# Nanobody mutations against an unannotated Actinomycetota protein

The target was an unannotated protein from Actinomycetota.

Target sequence: MQRGRRLAFDFGDVRIGVAVCDPDGILASPVTTLKTGDRDLENQLRALCDEYEPIAIYIGKPSNMDGSSGAAVDKAESFGHLVAGVTQAQISFIDERMSTVSASRSMRDSGVTAKDAKSRIDQAAAVAILEFALSIEKNRP

Starting nanobody, numbered sequentially along the chain: QLQLVESGGGLVQAGGSMRLSCAASRNSDFNVMGWHRQAPGKQRELVAKISGGRTYYADSVKGRFTISRDNTKNTVYLQMNSLKVEDTAVYYCAARERGSLESYWGQGTQVTVSS

Predicted complex (target, then binder):
């Protein structure tokens, strides 16, 4: 496993949860939540990439039950292109159908009303995405 | 097909200067260009990048190295001053075209700093 930090993004229509790991890929930690519609989003992404110098970035991609692309999938892919414009890190999408992220988010999001609580849920989802991605990296031959 | 070709590497004494160049084989709208290096027995690391007129430098090279682009945007330079033996590595150019998730990489140029 190559040494270096990774970032993960839980992309959503309103908010983007952010997580980072240590250079050895042992601990994934929450970082922040970004506003998807913020006019300064590109500069916020650039600042995150400059601060952490990630070698890889993982973006959660919502899935359709029938496997087709939908509007939410297209938006996540467009977000990936925005990130690609500010970093040379390798960018990968994580299909949420193949992980526990969607189930965990649905359970935690139920009944949540405060903005700060929703931000913490988004950051926790980003950590779950990153943990899943790190487990895949560690199991590669 | 797009190719990146590095040049300007070679042997230099510690404390010396060297300028690397990287030219793309065709004009393209690159939104991120940068330099990486790999020293013997070590992993490849980012040295410097330029995006939207903004530059970034690894801590180990800040104040000694300068990245720049020409007006055509198809060539990127790395000016390396006050070189140290620890700067000895193969230096790779990398670029990403606007609208692409894929990066292009050069074949690398050797930089050797002797004491």
């Amino acid at each position: 496993m190559q040494r270096g930090r990774r970032l993960a993004f839980d992309f959503g229509d309103v908010r983007i949860g952010v997580a980072v790991c240590d250079p050895d890929g042992i601990l994934a930690s929450p970082v922040t939540t970004l506003k998807t519609g913020d006019r300064d989003l590109e500069n916020q992404l650039r600042a995150l990439c400059d601060e952490y110098e990630p070698i890889a970035i993982y973006i959660g991609k919502p899935s359709n039950m029938d496997g087709s692309s939908g509007a939410a999938v297209d938006k996540a892919e467009s977000f990936g292109h925005l990130v690609a414009g500010v970093t040379q890190a390798q960018i990968s999408f994580i299909d949420e159908r193949m992980s526990t992220v969607s189930a965990s988010r649905s359970m935690r999001d139920s009944g949540v009303t405060a903005k700060d609580a929703k931000s913490r849920i988004d950051q926790a989802a980003a950590v779950a995405i990153l943990e899943f991605a790190l487990s895949i990296e560690k199991n590669r031959p | 097909q797009l190719q990146l070709v590095e040049s300007g590497g070679g042997l230099v004494q510690a404390g010396g200067s060297m300028r690397l160049s990287c030219a793309a084989s065709r004009n393209s709208d690159f939104n991120v260009m940068g330099w990486h290096r790999q020293a013997p027995g070590k992993q490849r690391e980012l040295v410097a990048k330029i995006s939207g007129g903004r530059t970034y430098y690894a801590d180990s090279v800040k104040g000694r190295f300068t990245i720049s682009r020409d007006n055509t945007k198809n060539t990127v330079y790395l000016q390396m001053n006050s070189l140290k033996v620890e700067d000895t590595a193969v230096y790779y150019c990398a670029a990403r075209e606007r609208g692409s998730l894929e990066s292009y990489w050069g074949q690398g140029t050797q930089v050797t700093v002797s004491s």

All structures and outcomes described here were predicted by a model, and none was measured in an experiment.

## The target's R46 helix and Q88 loop

Round 1 made the mutation R54Y in the binder's CDR2. R54 had rested against R46, on a helix of the target, which placed two positive charges close together. The predicted effect was positive, and the variant became the running best. Y54 still lay against R46 but carried no charge, so the gain probably came from relieving repulsion while keeping the contact.

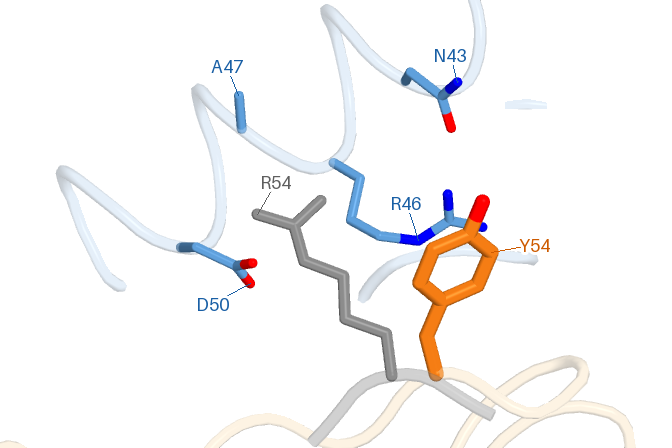
R54Y, with the old side chain in gray, the new one in orange, and target residues N43, R46, A47 and D50 in blue. These views use one predicted model apiece and draw its polar contacts as dashes; the discussion ignores those that don't recur across predictions.

Round 2 tested V32S in CDR1, where the valine had packed against Q88 in a target loop. Predicted affinity decreased sharply, and V32 was kept. The serine variant could not be placed on the target with confidence, leaving no new contacts to inspect. Serine is smaller and more polar than valine, and it may have removed a close nonpolar fit against the loop.

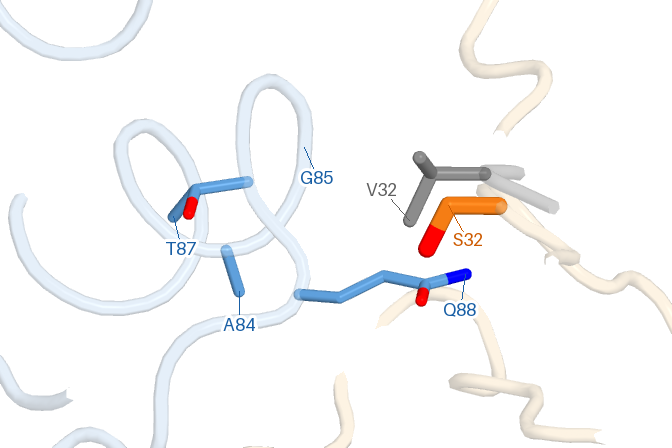
V32S beside target residues A84, G85, T87 and Q88.

## Binder position 101 and the CDR2 contacts

In round 3, L101Y changed a CDR3 leucine that had touched the target's H81, on a helix, and F93, on a strand. The mutation was expected to enhance affinity and was carried forward. Y101 retained those contacts, extended to the target's G80, A84 and I91, and formed a hydrogen bond to the backbone of E77. Elsewhere, binder N31 came into contact with target G85. The broad ring probably covered the surface between helix and strand more fully, with its hydroxyl adding a polar anchor.

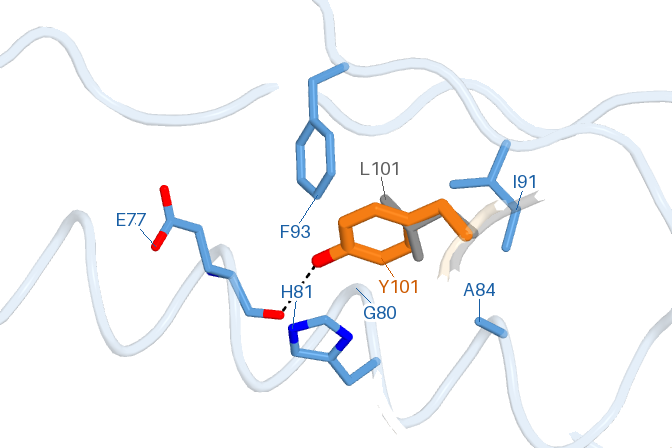
L101Y among target residues E77, G80, H81, A84, I91 and F93.

Round 4 stayed at this position with Y101K, replacing the ring that had spanned that surface and bonded to the target's E77 backbone. The predicted effect was strongly negative, so the tyrosine remained. No reliable binding arrangement emerged for the variant. Lysine has reach, but its thin, flexible chain and charged tip were probably poor substitutes for a ring next to the target's nonpolar I91 and F93.

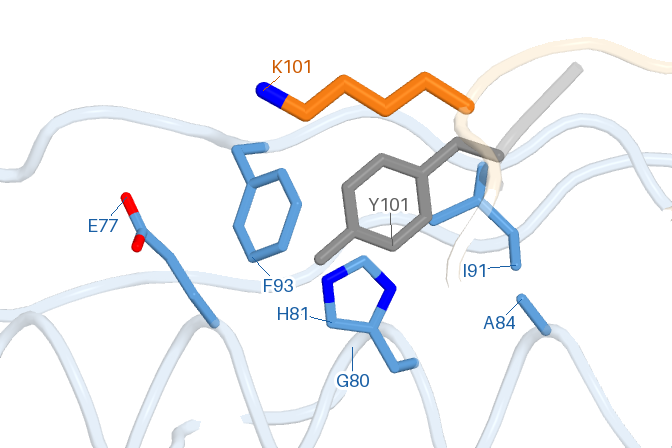
Y101K overlaid on the earlier design's pose, with target residues E77, G80, H81, A84, I91 and F93.

Round 5 returned to CDR2 with Y54D, at the tyrosine that had leaned on target R46. Predicted affinity increased, and D54 entered the running best. The aspartate stayed in contact with R46 and formed a salt bridge with it, while binder S51 gained a hydrogen bond to the same arginine. The order at position 54 suggested a simple electrostatic explanation: opposite a positive target residue, the predictions preferred a neutral side chain to a positive one, and a negative one to either.

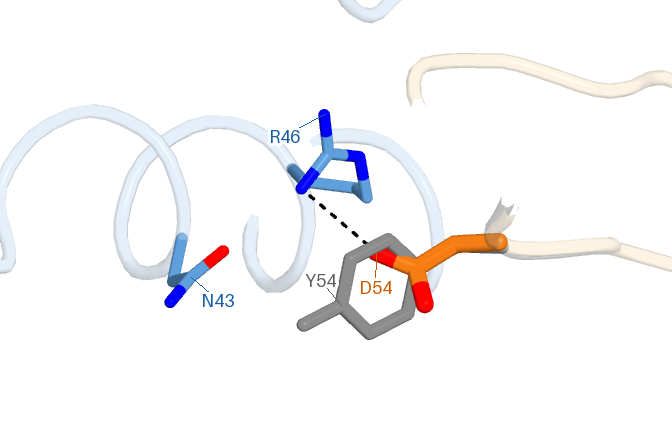
Y54D next to target residues N43 and R46.

Round 6 examined Y56F, also in CDR2. Y56 had lain against the target's D50 and E53 and hydrogen-bonded to E53. Predicted affinity was essentially unchanged, and the running best kept its tyrosine. F56 preserved the packing against both residues but, lacking a hydroxyl, lost the hydrogen bond. That bond apparently contributed little, as can happen when water is an equally good partner for the groups involved.

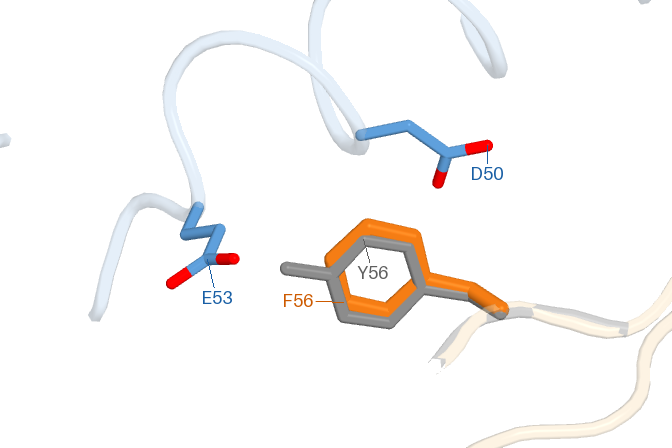
Y56F alongside target residues D50 and E53.

Round 7 introduced Y101V. The tyrosine had bonded to the target's E77 backbone and contacted G80, H81, A84, I91 and F93. This mutation was expected to reduce affinity greatly and was not retained. The model found no convincing placement for the variant. Valine is nonpolar but short, so the likely lesson was that hydrophobicity without reach did not suffice here.

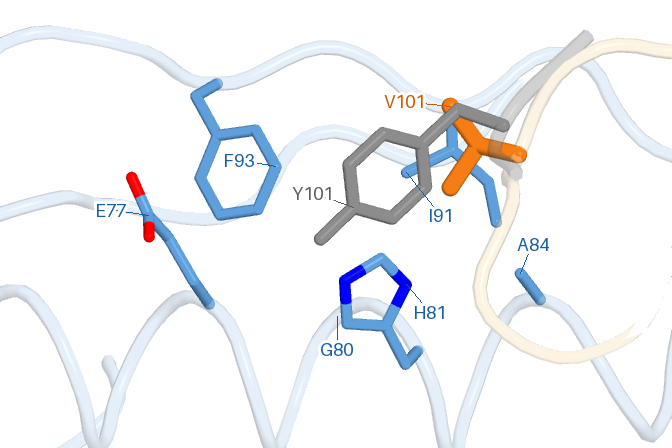
Y101V superimposed on the earlier design's pose, near target residues E77, G80, H81, A84, I91 and F93.

## The binder residues around target Q88

Round 8 made S103N in CDR3, where the serine had only grazed target Q88. The predicted effect was positive, and N103 joined D54 and Y101 in the running best. The asparagine formed a hydrogen bond to the backbone of Q88. Its longer side chain probably bridged a gap that serine could not.

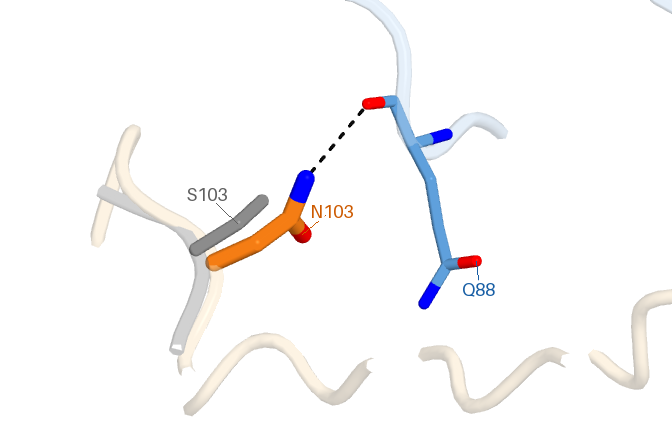
S103N beside target residue Q88.

In round 9, R96Y replaced a CDR3 arginine that had hydrogen-bonded to the target backbone at A84, T87 and A89 and packed against A84 and Q88. A large decrease in predicted affinity followed, and R96 stayed. The variant yielded no dependable model of the complex. Arginine can donate hydrogen bonds to several backbone carbonyls at once, which likely suited this stretch where a helix gave way to a loop. A tyrosine hydroxyl cannot reproduce such a network.

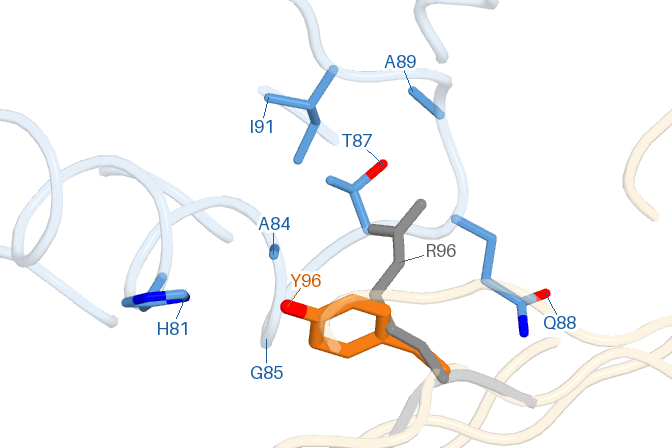
R96Y laid onto the earlier design's pose, with target residues including A84, T87, Q88 and A89.

Round 10 tried N103Q, lengthening the amide side chain that had bonded to the backbone of target Q88. The predicted effect was neutral, so N103 was kept. Q103 maintained the backbone bond and added both packing and a side-chain hydrogen bond with Q88, while binder R96 lost its packing against that residue. The gains and the loss may have offset each other, and either amide seemed adequate.

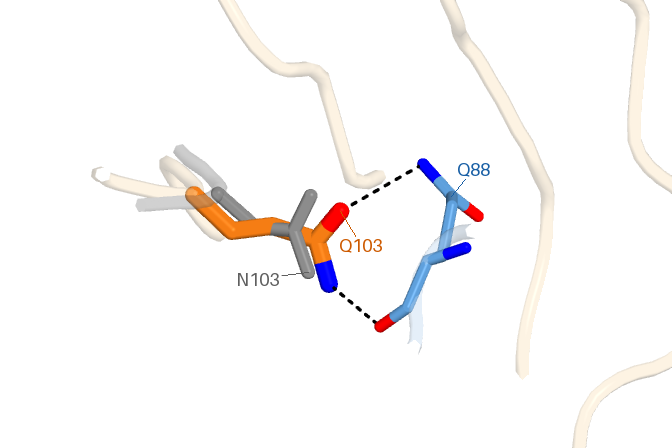
N103Q next to target residue Q88.

Round 11 revisited CDR1 with V32Y. In the running best, the valine sat against the target's G85, T87 and Q88. Predicted affinity decreased steeply, and the mutation was set aside. Y32 touched V86, T87 and Q88, and other contacts appeared: the binder's S51 backbone bonded to target R46, R96 bonded to the Q88 backbone, and N103 packed against Q88. However, binder framework residue H36 and the backbone of binder A94 both lost their hydrogen bonds to Q88. The bulky ring probably disturbed the seating of Q88, at a cost the new contacts did not repay. Together with V32S, this pointed to a need for a compact nonpolar side chain.

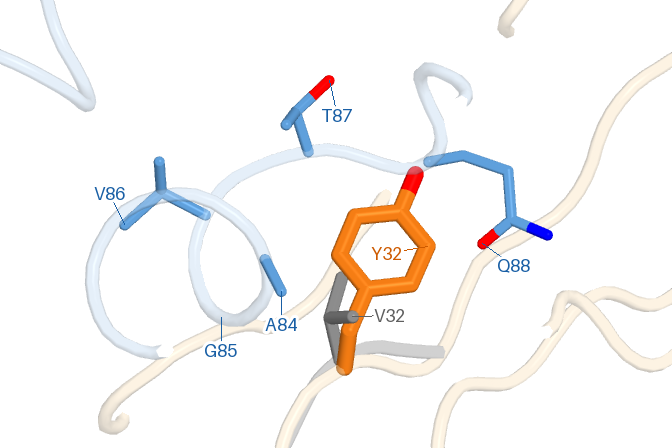
V32Y with target residues A84, G85, V86, T87 and Q88.

Round 12 tested A94S, at a CDR3 alanine whose backbone had hydrogen-bonded to target Q88. The mutation was expected to reduce affinity, and the alanine was retained. S94 kept the backbone bond and added one from its hydroxyl to Q88, and binder N103 gained packing there, but the bond from binder H36 to Q88 disappeared. The hydroxyl may have competed with H36, trading an existing interaction for a less favorable one.

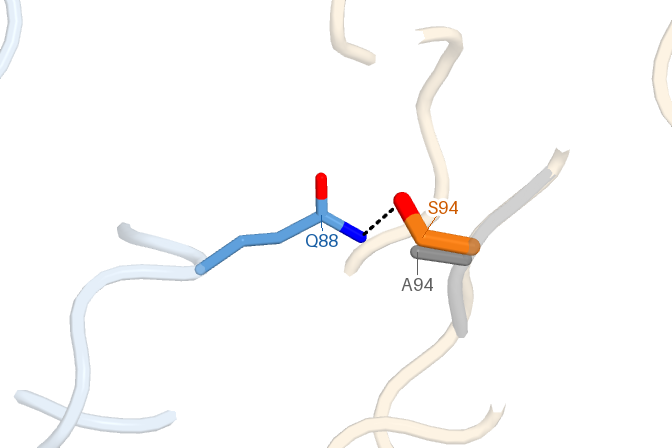
A94S alongside target residue Q88.

## The target surface from E77 to F93

Round 13 made S51T in CDR2. The serine had hydrogen-bonded to the target's R46 and to the backbone of G85. Predicted affinity stayed about level, and the running best did not change. T51 kept the bond to R46, lost the one to G85, and rested against target V86. A little extra packing plausibly compensated for the missing polar contact.

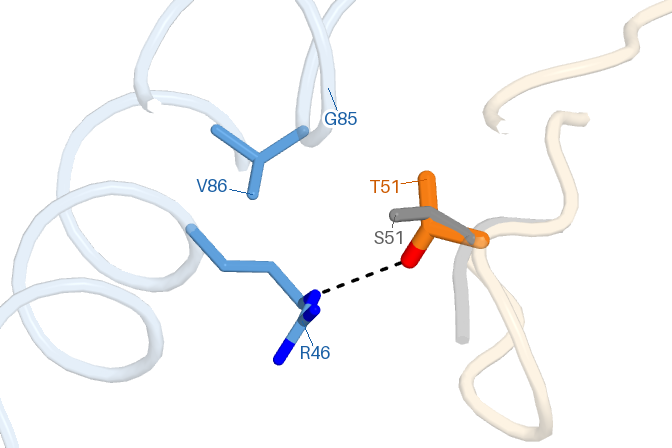
S51T among target residues R46, G85 and V86.

Round 14 substituted R96M, at the arginine that had bonded to the target's A84, T87 and A89 backbone. The predicted effect was markedly negative, and the arginine was again kept. How the variant would sit on the target remained uncertain. Methionine offers a long, flexible side chain without hydrogen-bond donors, so this result, like R96Y, suggested that the position depended on arginine's charged head.

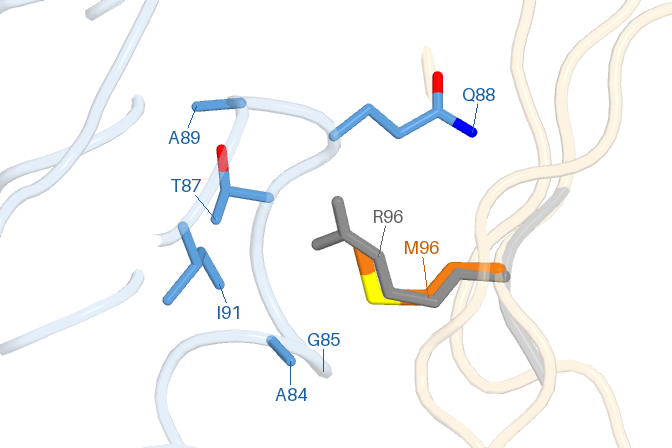
R96M overlaid on the earlier design's pose, with target residues A84, G85, T87, Q88, A89 and I91.

In round 15, N103E changed the asparagine that had bonded to the backbone of target Q88. Predicted affinity decreased greatly, so N103 remained. No trustworthy pose was obtained. Glutamate is close in size to the tolerated glutamine, which made length an unlikely cause. More probably, the site needed a hydrogen-bond donor, which both amides supplied, or it disfavored a negative charge near the target's backbone carbonyls.

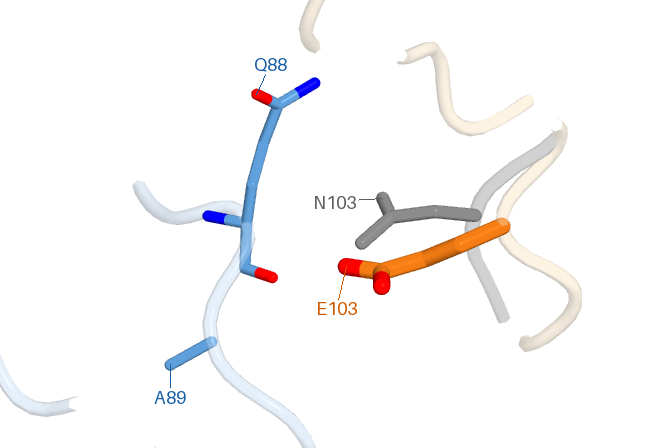
N103E superimposed on the earlier design's pose, beside target residues Q88 and A89.

Round 16 introduced A94E, where the alanine had engaged target Q88 through its backbone. The mutation was expected to reduce affinity severely and was dropped. The model did not settle on a bound arrangement. A longer, charged side chain probably had too little room among the binder residues gathered around Q88, and burying its charge would have been costly.

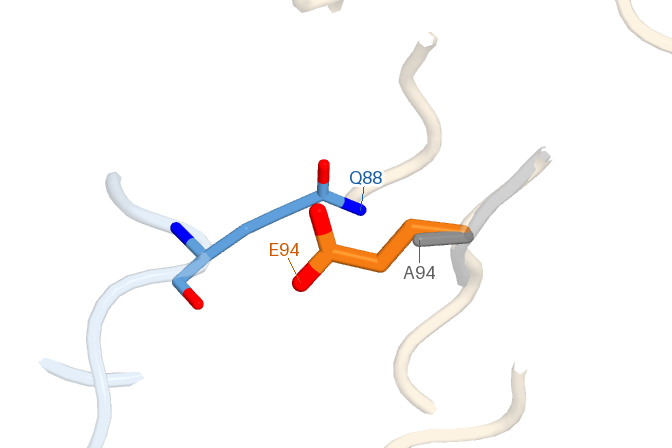
A94E laid onto the earlier design's pose, next to target residue Q88.

Round 17 tried A94Y at the same alanine, with its backbone bond to target Q88. Here the predicted effect was also strongly negative, and A94 stayed. The variant's contacts could not be assigned with confidence. Since serine, glutamate and tyrosine all fared worse than alanine, and the larger two much worse, limited space was the simplest inference.

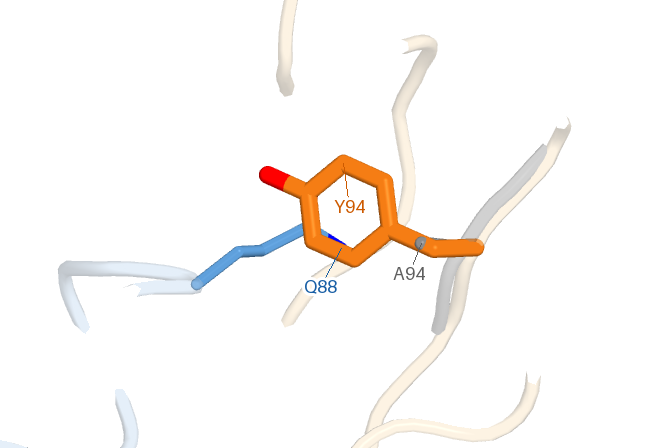
A94Y overlaid on the earlier design's pose, beside target residue Q88.

Round 18 made Y101H. In the running best, the tyrosine hydrogen-bonded to both the backbone and the side chain of target E77 and covered G80, H81, A84, I91 and F93. Predicted affinity decreased sharply, and Y101 was kept. The binder shifted on the target, with H101 bonding to H81 and packing only against H81 and F93. An aromatic ring alone seemed insufficient, probably because the smaller, more polar histidine could neither cover the patch nor reach E77.

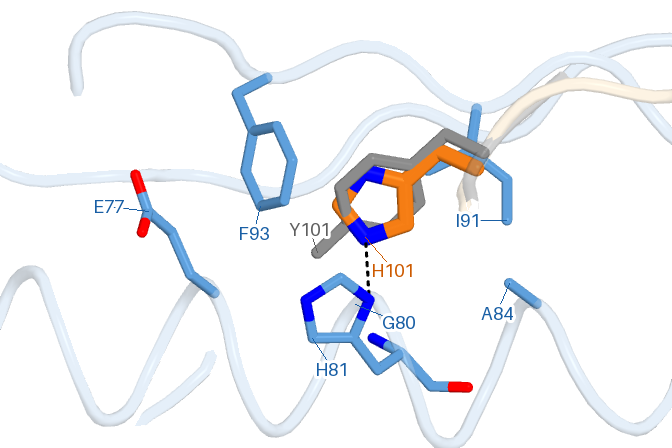
Y101H among target residues E77, G80, H81, A84, I91 and F93.

## The interface as a whole

The overall best was the design from round 8, which differed from the start by R54D, L101Y and S103N. Its predicted affinity was far higher than that of the starting nanobody, and its interface was modelled with confidence.

Final sequence: QLQLVESGGGLVQAGGSMRLSCAASRNSDFNVMGWHRQAPGKQRELVAKISGGDTYYADSVKGRFTISRDNTKNTVYLQMNSLKVEDTAVYYCAARERGSYENYWGQGTQVTVSS

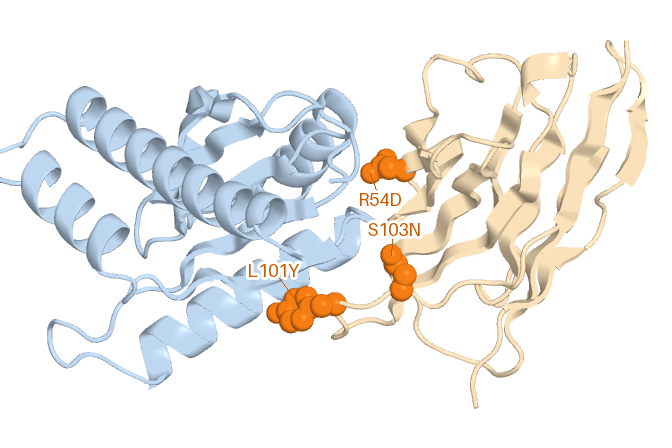
The whole final complex, with the target in pale blue, the binder in pale orange, and the side chains that differ from the start as orange spheres.

The predictions favored a binder that fitted closely around the target's Q88 loop. This called for a compact nonpolar valine at binder position 32, a small alanine at 94, an arginine at 96 to bond with the target backbone, and a neutral amide at 103. Binder H36 also bonded to Q88, although it was never mutated to test its contribution.

Beyond that loop, the predictions favored tyrosine at binder position 101, spanning the target's helix and strand, and a negative charge at 54, facing target R46. Binder positions 51 and 56 were more forgiving, accepting threonine and phenylalanine respectively. The binder's N31, Q43 and K49 made further untested contacts, including a salt bridge from K49 to target D50.

The changes to avoid, according to the predictions, were a positive charge at 54, a negative charge at 103, loss of the arginine at 96, a smaller or charged side chain at 101, a small polar or bulky one at 32, and enlargement at 94. Extra contacts around target Q88 brought no predicted benefit when they came at the expense of those already holding it.